Fitting a small helical binder to a sheet and an aromatic side chain

The face of a beta sheet is a mixed surface to bind. Greasy side chains sit beside charged ones, and exposed backbone groups need hydrogen-bond partners if they are to give up their water. A binder has to cover the first kind of surface while satisfying the others. Here the target is an exonuclease domain-containing protein from a candidate division TA06 bacterium, and the binder is a 64-residue helical miniprotein. Every complex described is a computer model, and every outcome is a prediction drawn from such models, with nothing measured.

Target sequence: MSPFGDDTPEAETFLDVETTGAQEPKAMSMGEYKIRVVGALIDIDKNNHPYFLPRFEIPSEPYSKDFTSFHGLPHDEMTEKQLNQSKWWLEQFKLCFGLALEGKLTIDQMLRLEGWAILGSKDDPQWGEGNTIRRYLVPK

Starting binder: SRDRIRERLRPERFRRFFKGLSPYNQREVLSRVGPTDVVRDLLESAPPDSESARVYRKVLEELD

Structure prediction before any mutation:
């Protein structure tokens, strides 16, 4: 609770922002990047299966587009192999960002955390370009 | 009444989440997680002729 008055600036009635040199955001080429968690969804997909969907930015690349990684979460219809892969993939995410392996994790706890990852790059004829996570890099 | 409020807020959650994502990533997400009615609501709330509206329209075609 701030004891001070509101210092919100008055809105301008005109634009006075230089735009020369601005660039359209783009997907990055395949490679290793330091990435930052900027958001996530935890929800149920169209088959009523739980998922976790973190969203990332690349802080060092101001012209990059954000991207996501899909984490299917454990459920009763998974095979043993699928369950192990789901748990392993989530563990890699946790270790990448220095998160606890046990206990509840909220979205707020992971925001702005940084980690290293190998990114893939896709250029779809119908959907354009985007990045994916090929591998989270786990600190030693 | 609470169920209807939650239903209206779900497209808003997706809309906020998708802001600034490439069409590639939006399509990958919506095709797996969005039921048709959610994507339809996203289209109805999007500015006409926007890049977002084009993405939602194309996703609806794939879901059908």
């Amino acid at each position: 609770m701030s004891p001070f008055g509101d210092d919100t600036p008055e809105a301008e009635t005109f634009l006075d922002v230089e735009t020369t040199g601005a660039q359209e955001p783009k997907a990055m080429s395949m490679g290793e990047y330091k990435i930052r968690v900027v958001g996530a969804l935890i929800d149920i997909d169209k088959n009523n299966h739980p998922y976790f969907l973190p969203r990332f930015e690349i802080p060092s690349e101001p012209y990059s587009k954000d991207f996501t990684s899909f984490h299917g979460l454990p459920h009763d219809e998974m095979t043993e192999k699928q369950l192990n892969q789901s748990k392993w993939w989530l563990e890699q995410f946790k270790l990448c960002f220095g998160l606890a392996l046990e206990g509840k994790l909220t979205i707020d706890q992971m925001l702005r955390l940084e980690g290293w990852a190998i990114l893939g790059s896709k250029d779809d004829p119908q959907w354009g370009e985007g990045n994916t996570i090929r591998r989270y890099l786990v600190p030693k | 009444s609470r169920d209807r409020i939650r239903e209206r807020l779900r497209p808003e959650r997706f809309r906020r989440f998708f802001k600034g994502l490439s069409p590639y990533n939006q399509r990958e997400v919506l095709s797996r997680v969005g039921p048709t009615d959610v994507v339809r609501d996203l289209l109805e709330s999007a500015p006409p002729d926007s890049e977002s509206a084009r993405v939602y329209r194309k996703v609806l075609e794939e879901l059908d």

At the start, the binder's first helix lies across target Leu41, Asp43 and Leu53. The following loop passes target Arg55 and Phe67, the second helix reaches toward target Phe70, and the second and fourth helices both touch target Trp127. Each mutant is built on, and compared with, the best design so far, which we call the baseline. Mutations are always in the binder.

The first mutant combines Ser22Thr and Arg27Tyr, and predicted binding is greatly improved. Ser22 hydrogen-bonds to the backbone of target Glu129, whereas Thr22 rests against target Lys65. Tyr27 takes over the arginine's contact with target Trp127, plausibly a good match of ring against ring. Binder Arg54 also gains a hydrogen bond to the backbone of target Gln126. The credit cannot be divided between the mutations, and both enter the baseline.

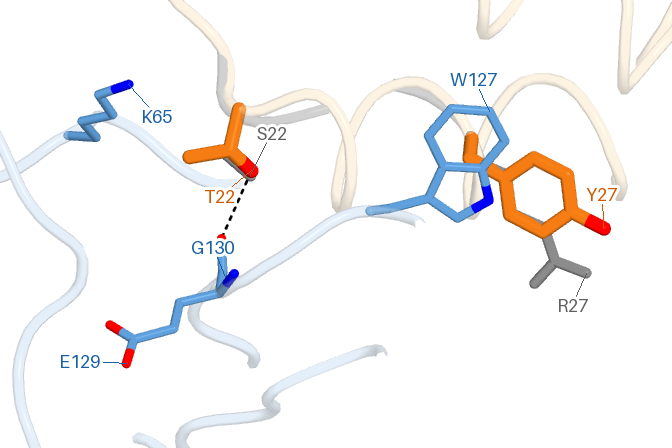
Ser22Thr and Arg27Tyr near target Lys65, Trp127 and Glu129, with old side chains in gray, new ones in orange and target residues in blue. The close-ups each come from a single predicted structure, whose polar contacts are dashed; the discussion ignores those that don't recur across predictions.

Tyr27Leu with Arg54Val gives a much poorer predicted binder. Both new side chains still touch target Trp127, but position 27 is no longer aromatic, and valine cannot make the hydrogen bond to target Gln126. Binder Asn25 also slips off target Phe67. Either mutation could be responsible.

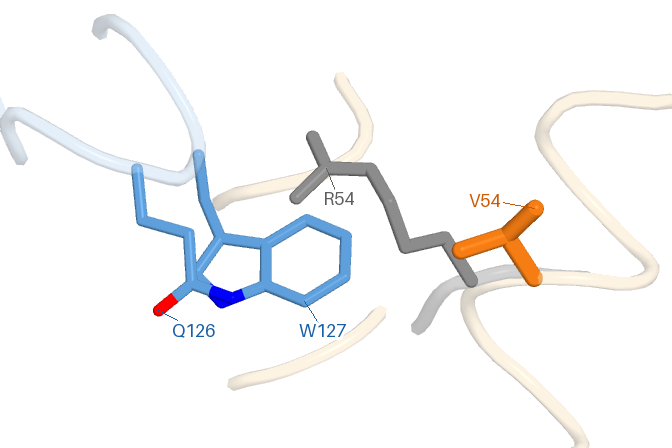
Arg54Val beside target Gln126 and Trp127.

Pairing Pro23Ala with Asn25Phe is expected to hurt. Alanine only grazes target Trp127, where proline sat against it. Phe25 spreads over target Phe67, Thr68, Gly130 and Asn131, but gives up the asparagine's hydrogen bond to the Asn131 backbone. Covering a polar backbone group without pairing it may cost more than the extra packing returns.

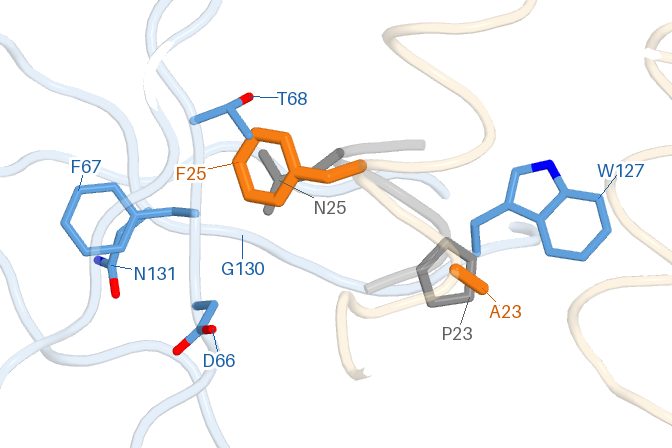
Asn25Phe and Pro23Ala among target Phe67, Thr68, Trp127 and Asn131.

Phe17Ile is predicted to strengthen binding. The phenylalanine reaches across target Ala40, Leu41, Leu53, Arg55 and Thr68, while isoleucine settles on Gly39 and Ala40 and keeps the backbone hydrogen bond to Arg55. Binder Phe18 now meets target Leu53, and the backbone of binder Gly20 bonds to target Lys65. The smaller side chain may let its neighbors seat better. Ile17 joins the baseline.

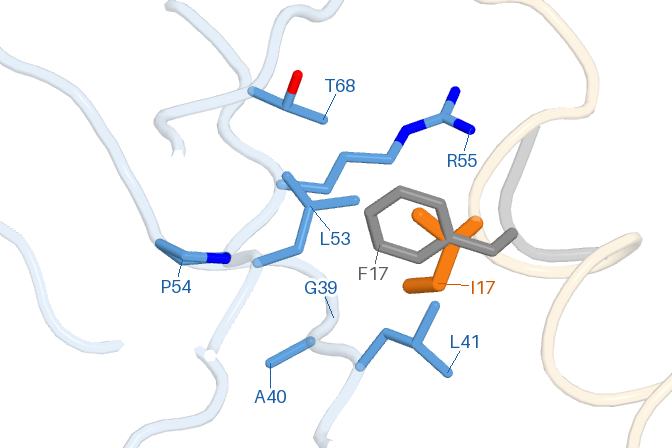
Phe17Ile over target Gly39, Ala40, Leu41, Leu53 and Arg55.

Phe14Met is predicted to be deleterious. The ring lies on target Leu41 and Asp43, but methionine makes only glancing contact with Leu41 and Tyr51. Binder Arg6 loses its hydrogen bond to the backbone of target Ile42, and binder Phe18 leaves target Leu53. A broad, rigid ring probably steadies this helix better than a flexible chain does.

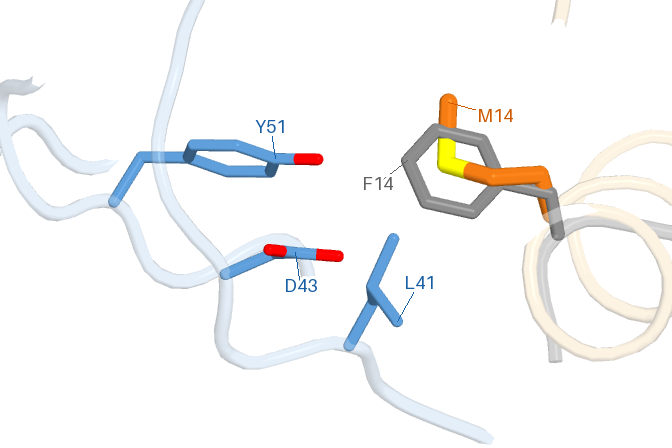
Phe14Met next to target Leu41, Asp43 and Tyr51.

With Lys19Arg and Asn25Gln, predicted binding is sharply reduced. Position 19 keeps its backbone hydrogen bond to target Arg55. Gln25 retains the contacts with target Phe67 and Asn131 and adds hydrogen bonding to Thr68, while binder Gly20 loses its bond to target Lys65. The longer amide may nudge the neighboring loop out of place.

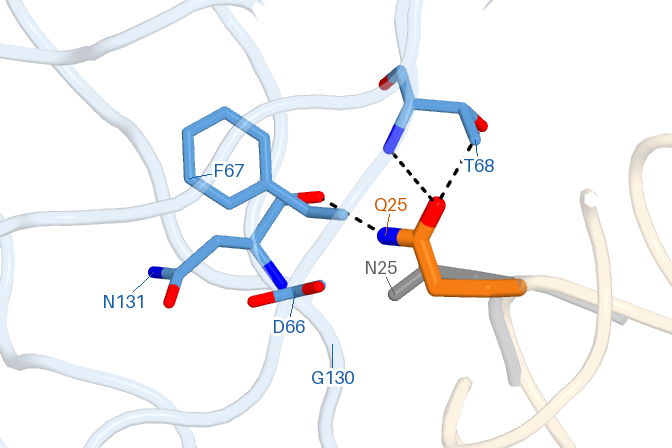
Asn25Gln near target Phe67, Thr68 and Asn131.

Arg16Glu together with Asn25Gln is predicted to weaken binding. Arg16 only brushes target Arg55, whereas Glu16 bonds to it through the backbone, without forming a salt bridge. Gln25 again reaches target Thr68. Binder Phe18 and Gly20 both lose their contacts, so the new hydrogen bonds come with losses nearby.

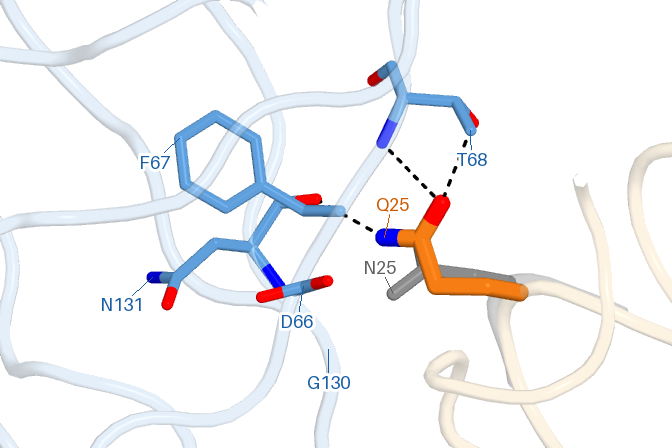
Asn25Gln with target Asp66, Phe67, Thr68 and Asn131.

The combination of Pro23Leu and Asn25Gln is also a poorer predicted binder. Leucine preserves the contact with target Trp127, and glutamine bonds to target Thr68 and Asn131. The losses appear in the first helix, where binder Arg6, Phe14 and Phe18 let go of target Ile42, Asp43 and Leu53, respectively. The local contacts do not explain that shift.

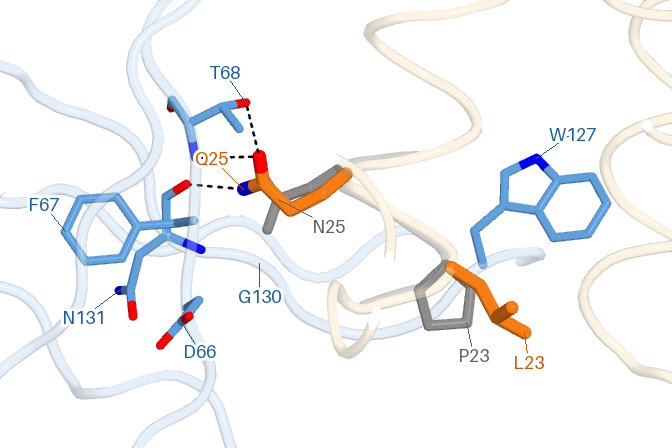
Asn25Gln and Pro23Leu near target Phe67, Thr68, Trp127 and Asn131.

Tyr24Leu is predicted to be neutral. Leucine still covers target Lys122, Asp124, Trp127 and Glu129, though the contact with Gly130 and the backbone hydrogen bond with Trp127 disappear. A new salt bridge between binder Glu28 and target Lys122 may compensate. The baseline keeps its tyrosine.

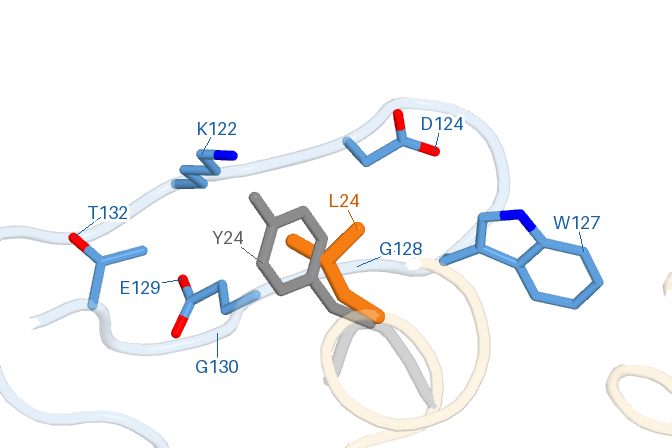
Tyr24Leu against target Lys122, Asp124, Trp127 and Glu129.

Arg10Met is expected to hurt badly. Arginine forms a salt bridge with target Asp43, while uncharged methionine finds no lasting partner. Binder Arg6 loses its bond to target Ile42, and binder Phe14 comes off Asp43. The charge pair seems to hold this end of the helix against the sheet.

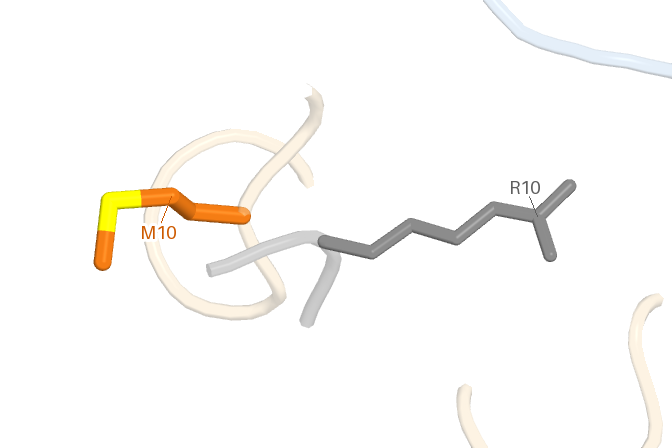
Arg10Met, with the old binder laid onto the new pose and no target residue close enough to be drawn.

For Leu21Val with Asn25Gln, predicted binding is reduced. Leucine touches target Arg55, Asp66, Phe67 and Thr68, and the shorter valine reaches only Arg55 and Asp66. Gln25 bonds to the backbones of target Thr68 and Asn131. The first helix trades contacts, with binder Arg13 and Ile17 gaining target Leu41 as binder Phe18 loses Leu53. Asn25Gln has now accompanied a predicted decline with several different partners, which casts suspicion on it.

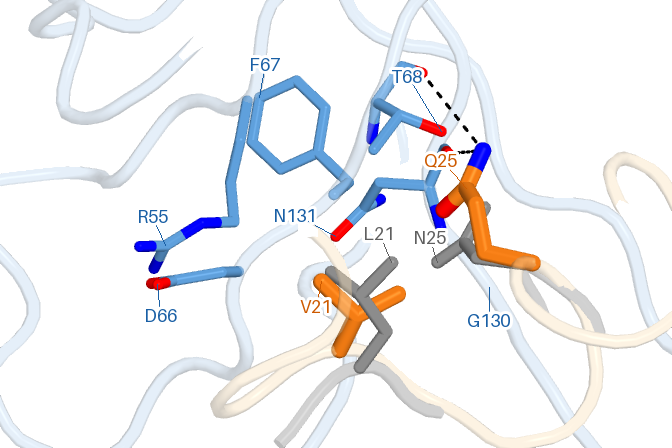
Leu21Val and Asn25Gln beside target Arg55, Asp66, Phe67 and Thr68.

Lys19Arg plus Arg54Ala leaves predicted binding essentially unchanged. Position 19 still bonds to target Arg55 through its backbone, and even alanine at 54 touches target Trp127. The long arginine at 54 therefore looks dispensable. That points toward Tyr27Leu as the costly half of the earlier pair with Arg54Val, although valine may suit a helix less well than alanine. Neither mutation is kept.

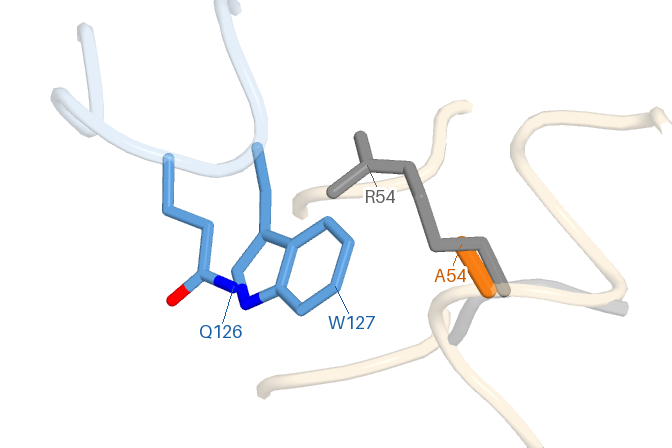
Arg54Ala near target Gln126 and Trp127.

Lys19Arg alone is predicted to be neutral. Its hydrogen bond to target Arg55 uses the backbone, which lysine and arginine share, and an added backbone bond from binder Arg16 brings no evident benefit. This makes Asn25Gln the likelier cause of the large decline when the two were combined. Lys19 stays.

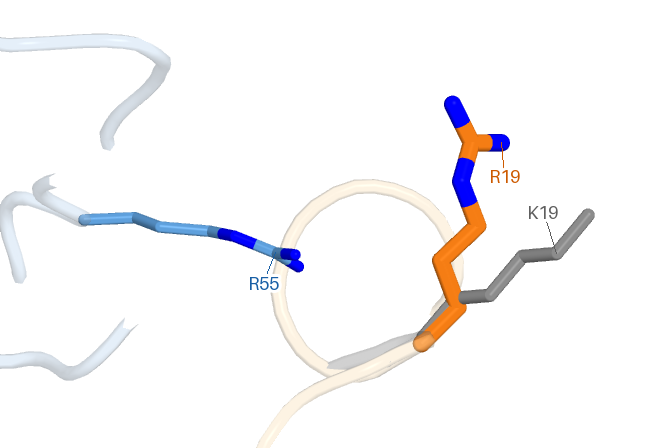
Lys19Arg beside target Arg55.

Phe14Asn with Arg32Ala is predicted to be strongly deleterious. The model no longer places the binder with confidence, so no new contacts can be read. In the baseline, Phe14 covers target Leu41 and Asp43, and Arg32 lies against target Phe70. Shrinking both presumably removes support at separate parts of the interface.

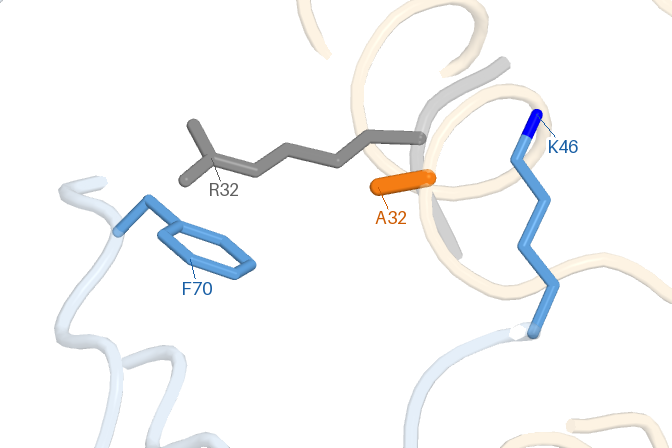
Arg32Ala near target Lys46 and Phe70, with the mutant laid onto the earlier design's pose.

With Arg32Lys, predicted binding is about the same. Lysine only skims target Asp45, Lys46 and Phe70, where arginine sat firmly on Phe70. Close packing on that ring seems optional, at least while the side chain remains long and positive. The baseline retains Arg32.

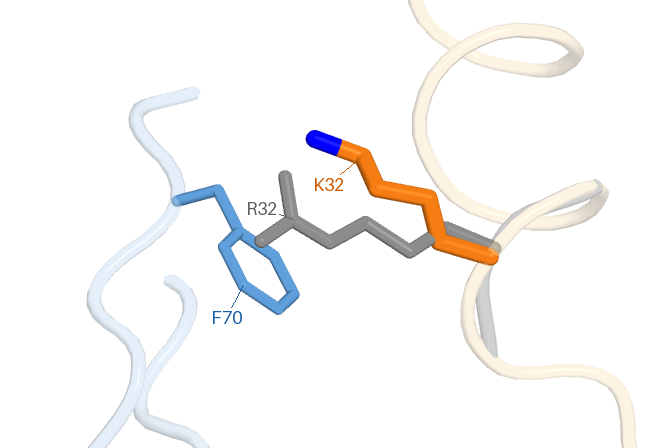
Arg32Lys next to target Phe70.

Arg13Glu combined with Arg32Ala is a far poorer predicted binder, with no reliable docked arrangement. Arg13 normally forms a salt bridge with target Asp43, so glutamate would put like charges together. Repulsion is a reasonable explanation, but alanine also removes the side chain that lay on target Phe70, and the effects cannot be separated.

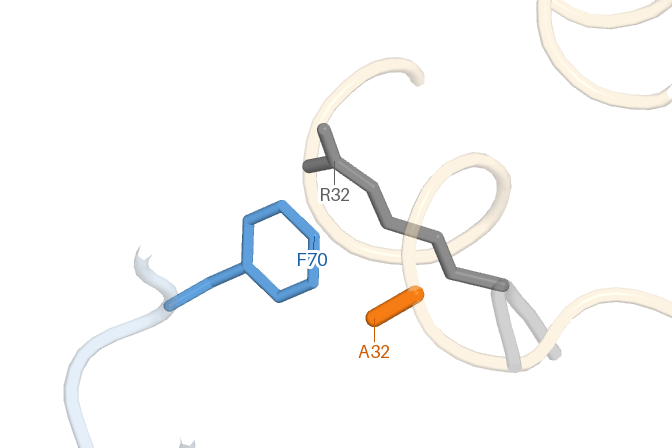
Arg32Ala beside target Phe70.

Ile17Val and Tyr27Asp together are expected to weaken binding greatly, and the binder's position becomes uncertain. Valine trims the side chain that fits over target Gly39 and Ala40. Aspartate replaces the ring against target Trp127 with a small, charged group. The latter is the harsher chemical change, though neither is tested alone.

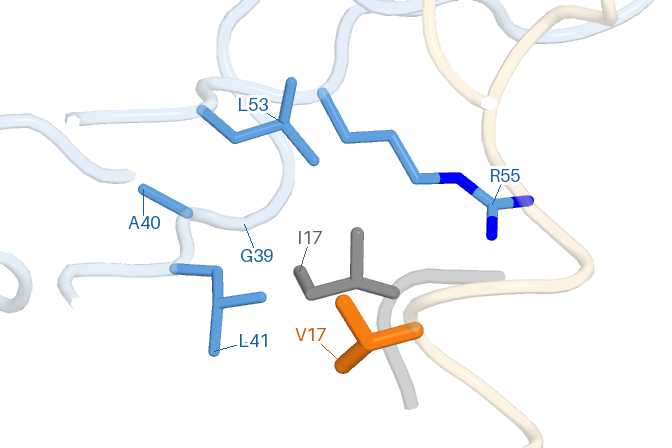
Ile17Val near target Gly39, Ala40 and Leu41, with the mutant laid onto the earlier design's pose.

Predicted binding drops steeply for Arg32Asn with Val33Tyr, again without a trustworthy model of the complex. Baseline Val33 nestles among target Asp45, Tyr51 and Phe70 while its backbone bonds to that of Lys46. Tyrosine may be too large for this space, and asparagine lacks the reach and charge of Arg32.

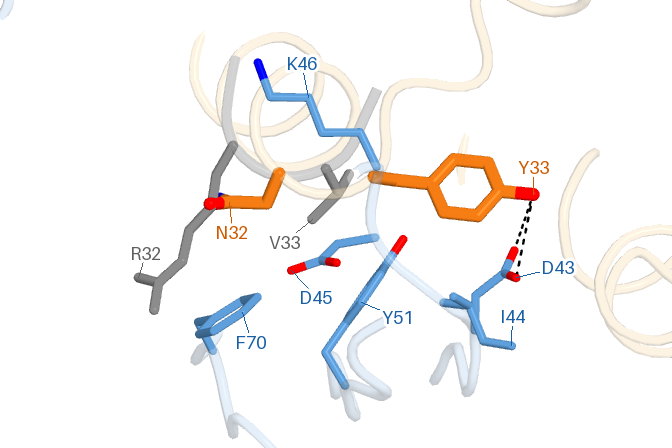
Val33Tyr and Arg32Asn among target Asp45, Lys46, Tyr51 and Phe70.

Val33Trp is predicted to be highly deleterious. Here a single mutation is enough to leave the model unsure where the binder sits. As with tyrosine, the likely trouble is a bulky ring in the space that valine fills between target Asp45, Tyr51 and Phe70.

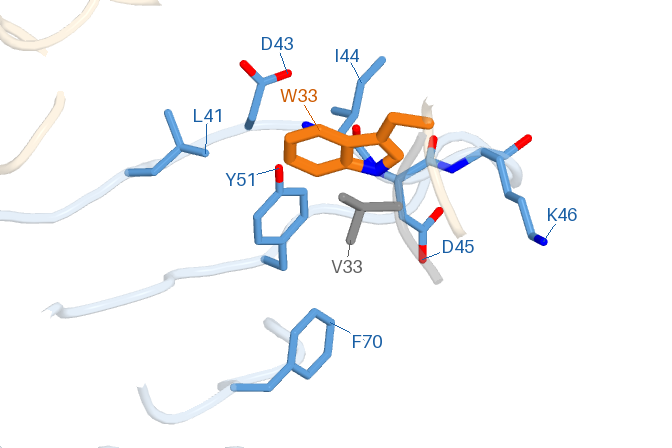
Val33Trp near target Asp45, Tyr51 and Phe70, with the mutant laid onto the earlier design's pose.

The best design overall carries Ser22Thr, Arg27Tyr and Phe17Ile. It is a much better predicted binder than the start, and its interface is modeled with confidence.

Final binder: SRDRIRERLRPERFRRIFKGLTPYNQYEVLSRVGPTDVVRDLLESAPPDSESARVYRKVLEELD

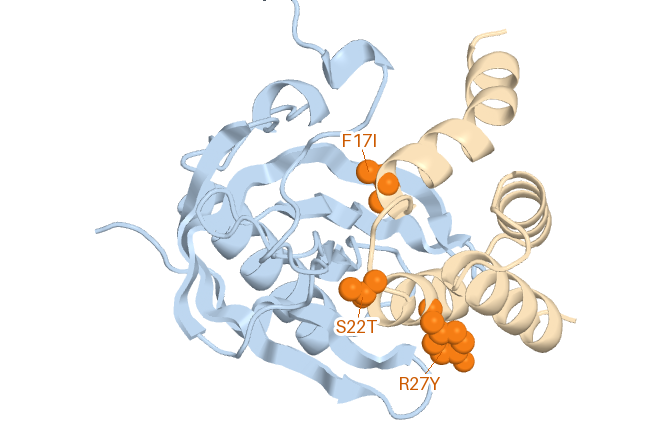
The whole final complex, with the target in pale blue, the binder in pale orange and the side chains that differ from the start as orange spheres.

Along the sheet, the predictions favor positive charge facing target Asp43, supplied by binder Arg10 and Arg13, with the clearest evidence for Arg10. They favor an aromatic ring at binder position 14 over target Leu41, and the more compact isoleucine at 17 over target Gly39 and Ala40. Position 33 appears to need a small hydrophobic residue such as valine.

Around target Phe67 and Trp127, the favored design has Leu21, Thr22, Pro23, Asn25 and Tyr27, although these preferences all rest on paired mutations. The short amide at 25 suits the backbone of target Asn131, and the ring at 27 suits Trp127. There is more freedom elsewhere, with arginine tolerated at binder position 19, leucine at 24, lysine at 32 and alanine at 54.

The predictions argue against removing the charges beside target Asp43, giving up the binder's rings at 14 or 27, enlarging residue 25 and crowding position 33. Added hydrogen bonds or broader packing do not reliably improve predicted binding here, and the favored side chains seem to be those that fit while leaving their neighbors seated.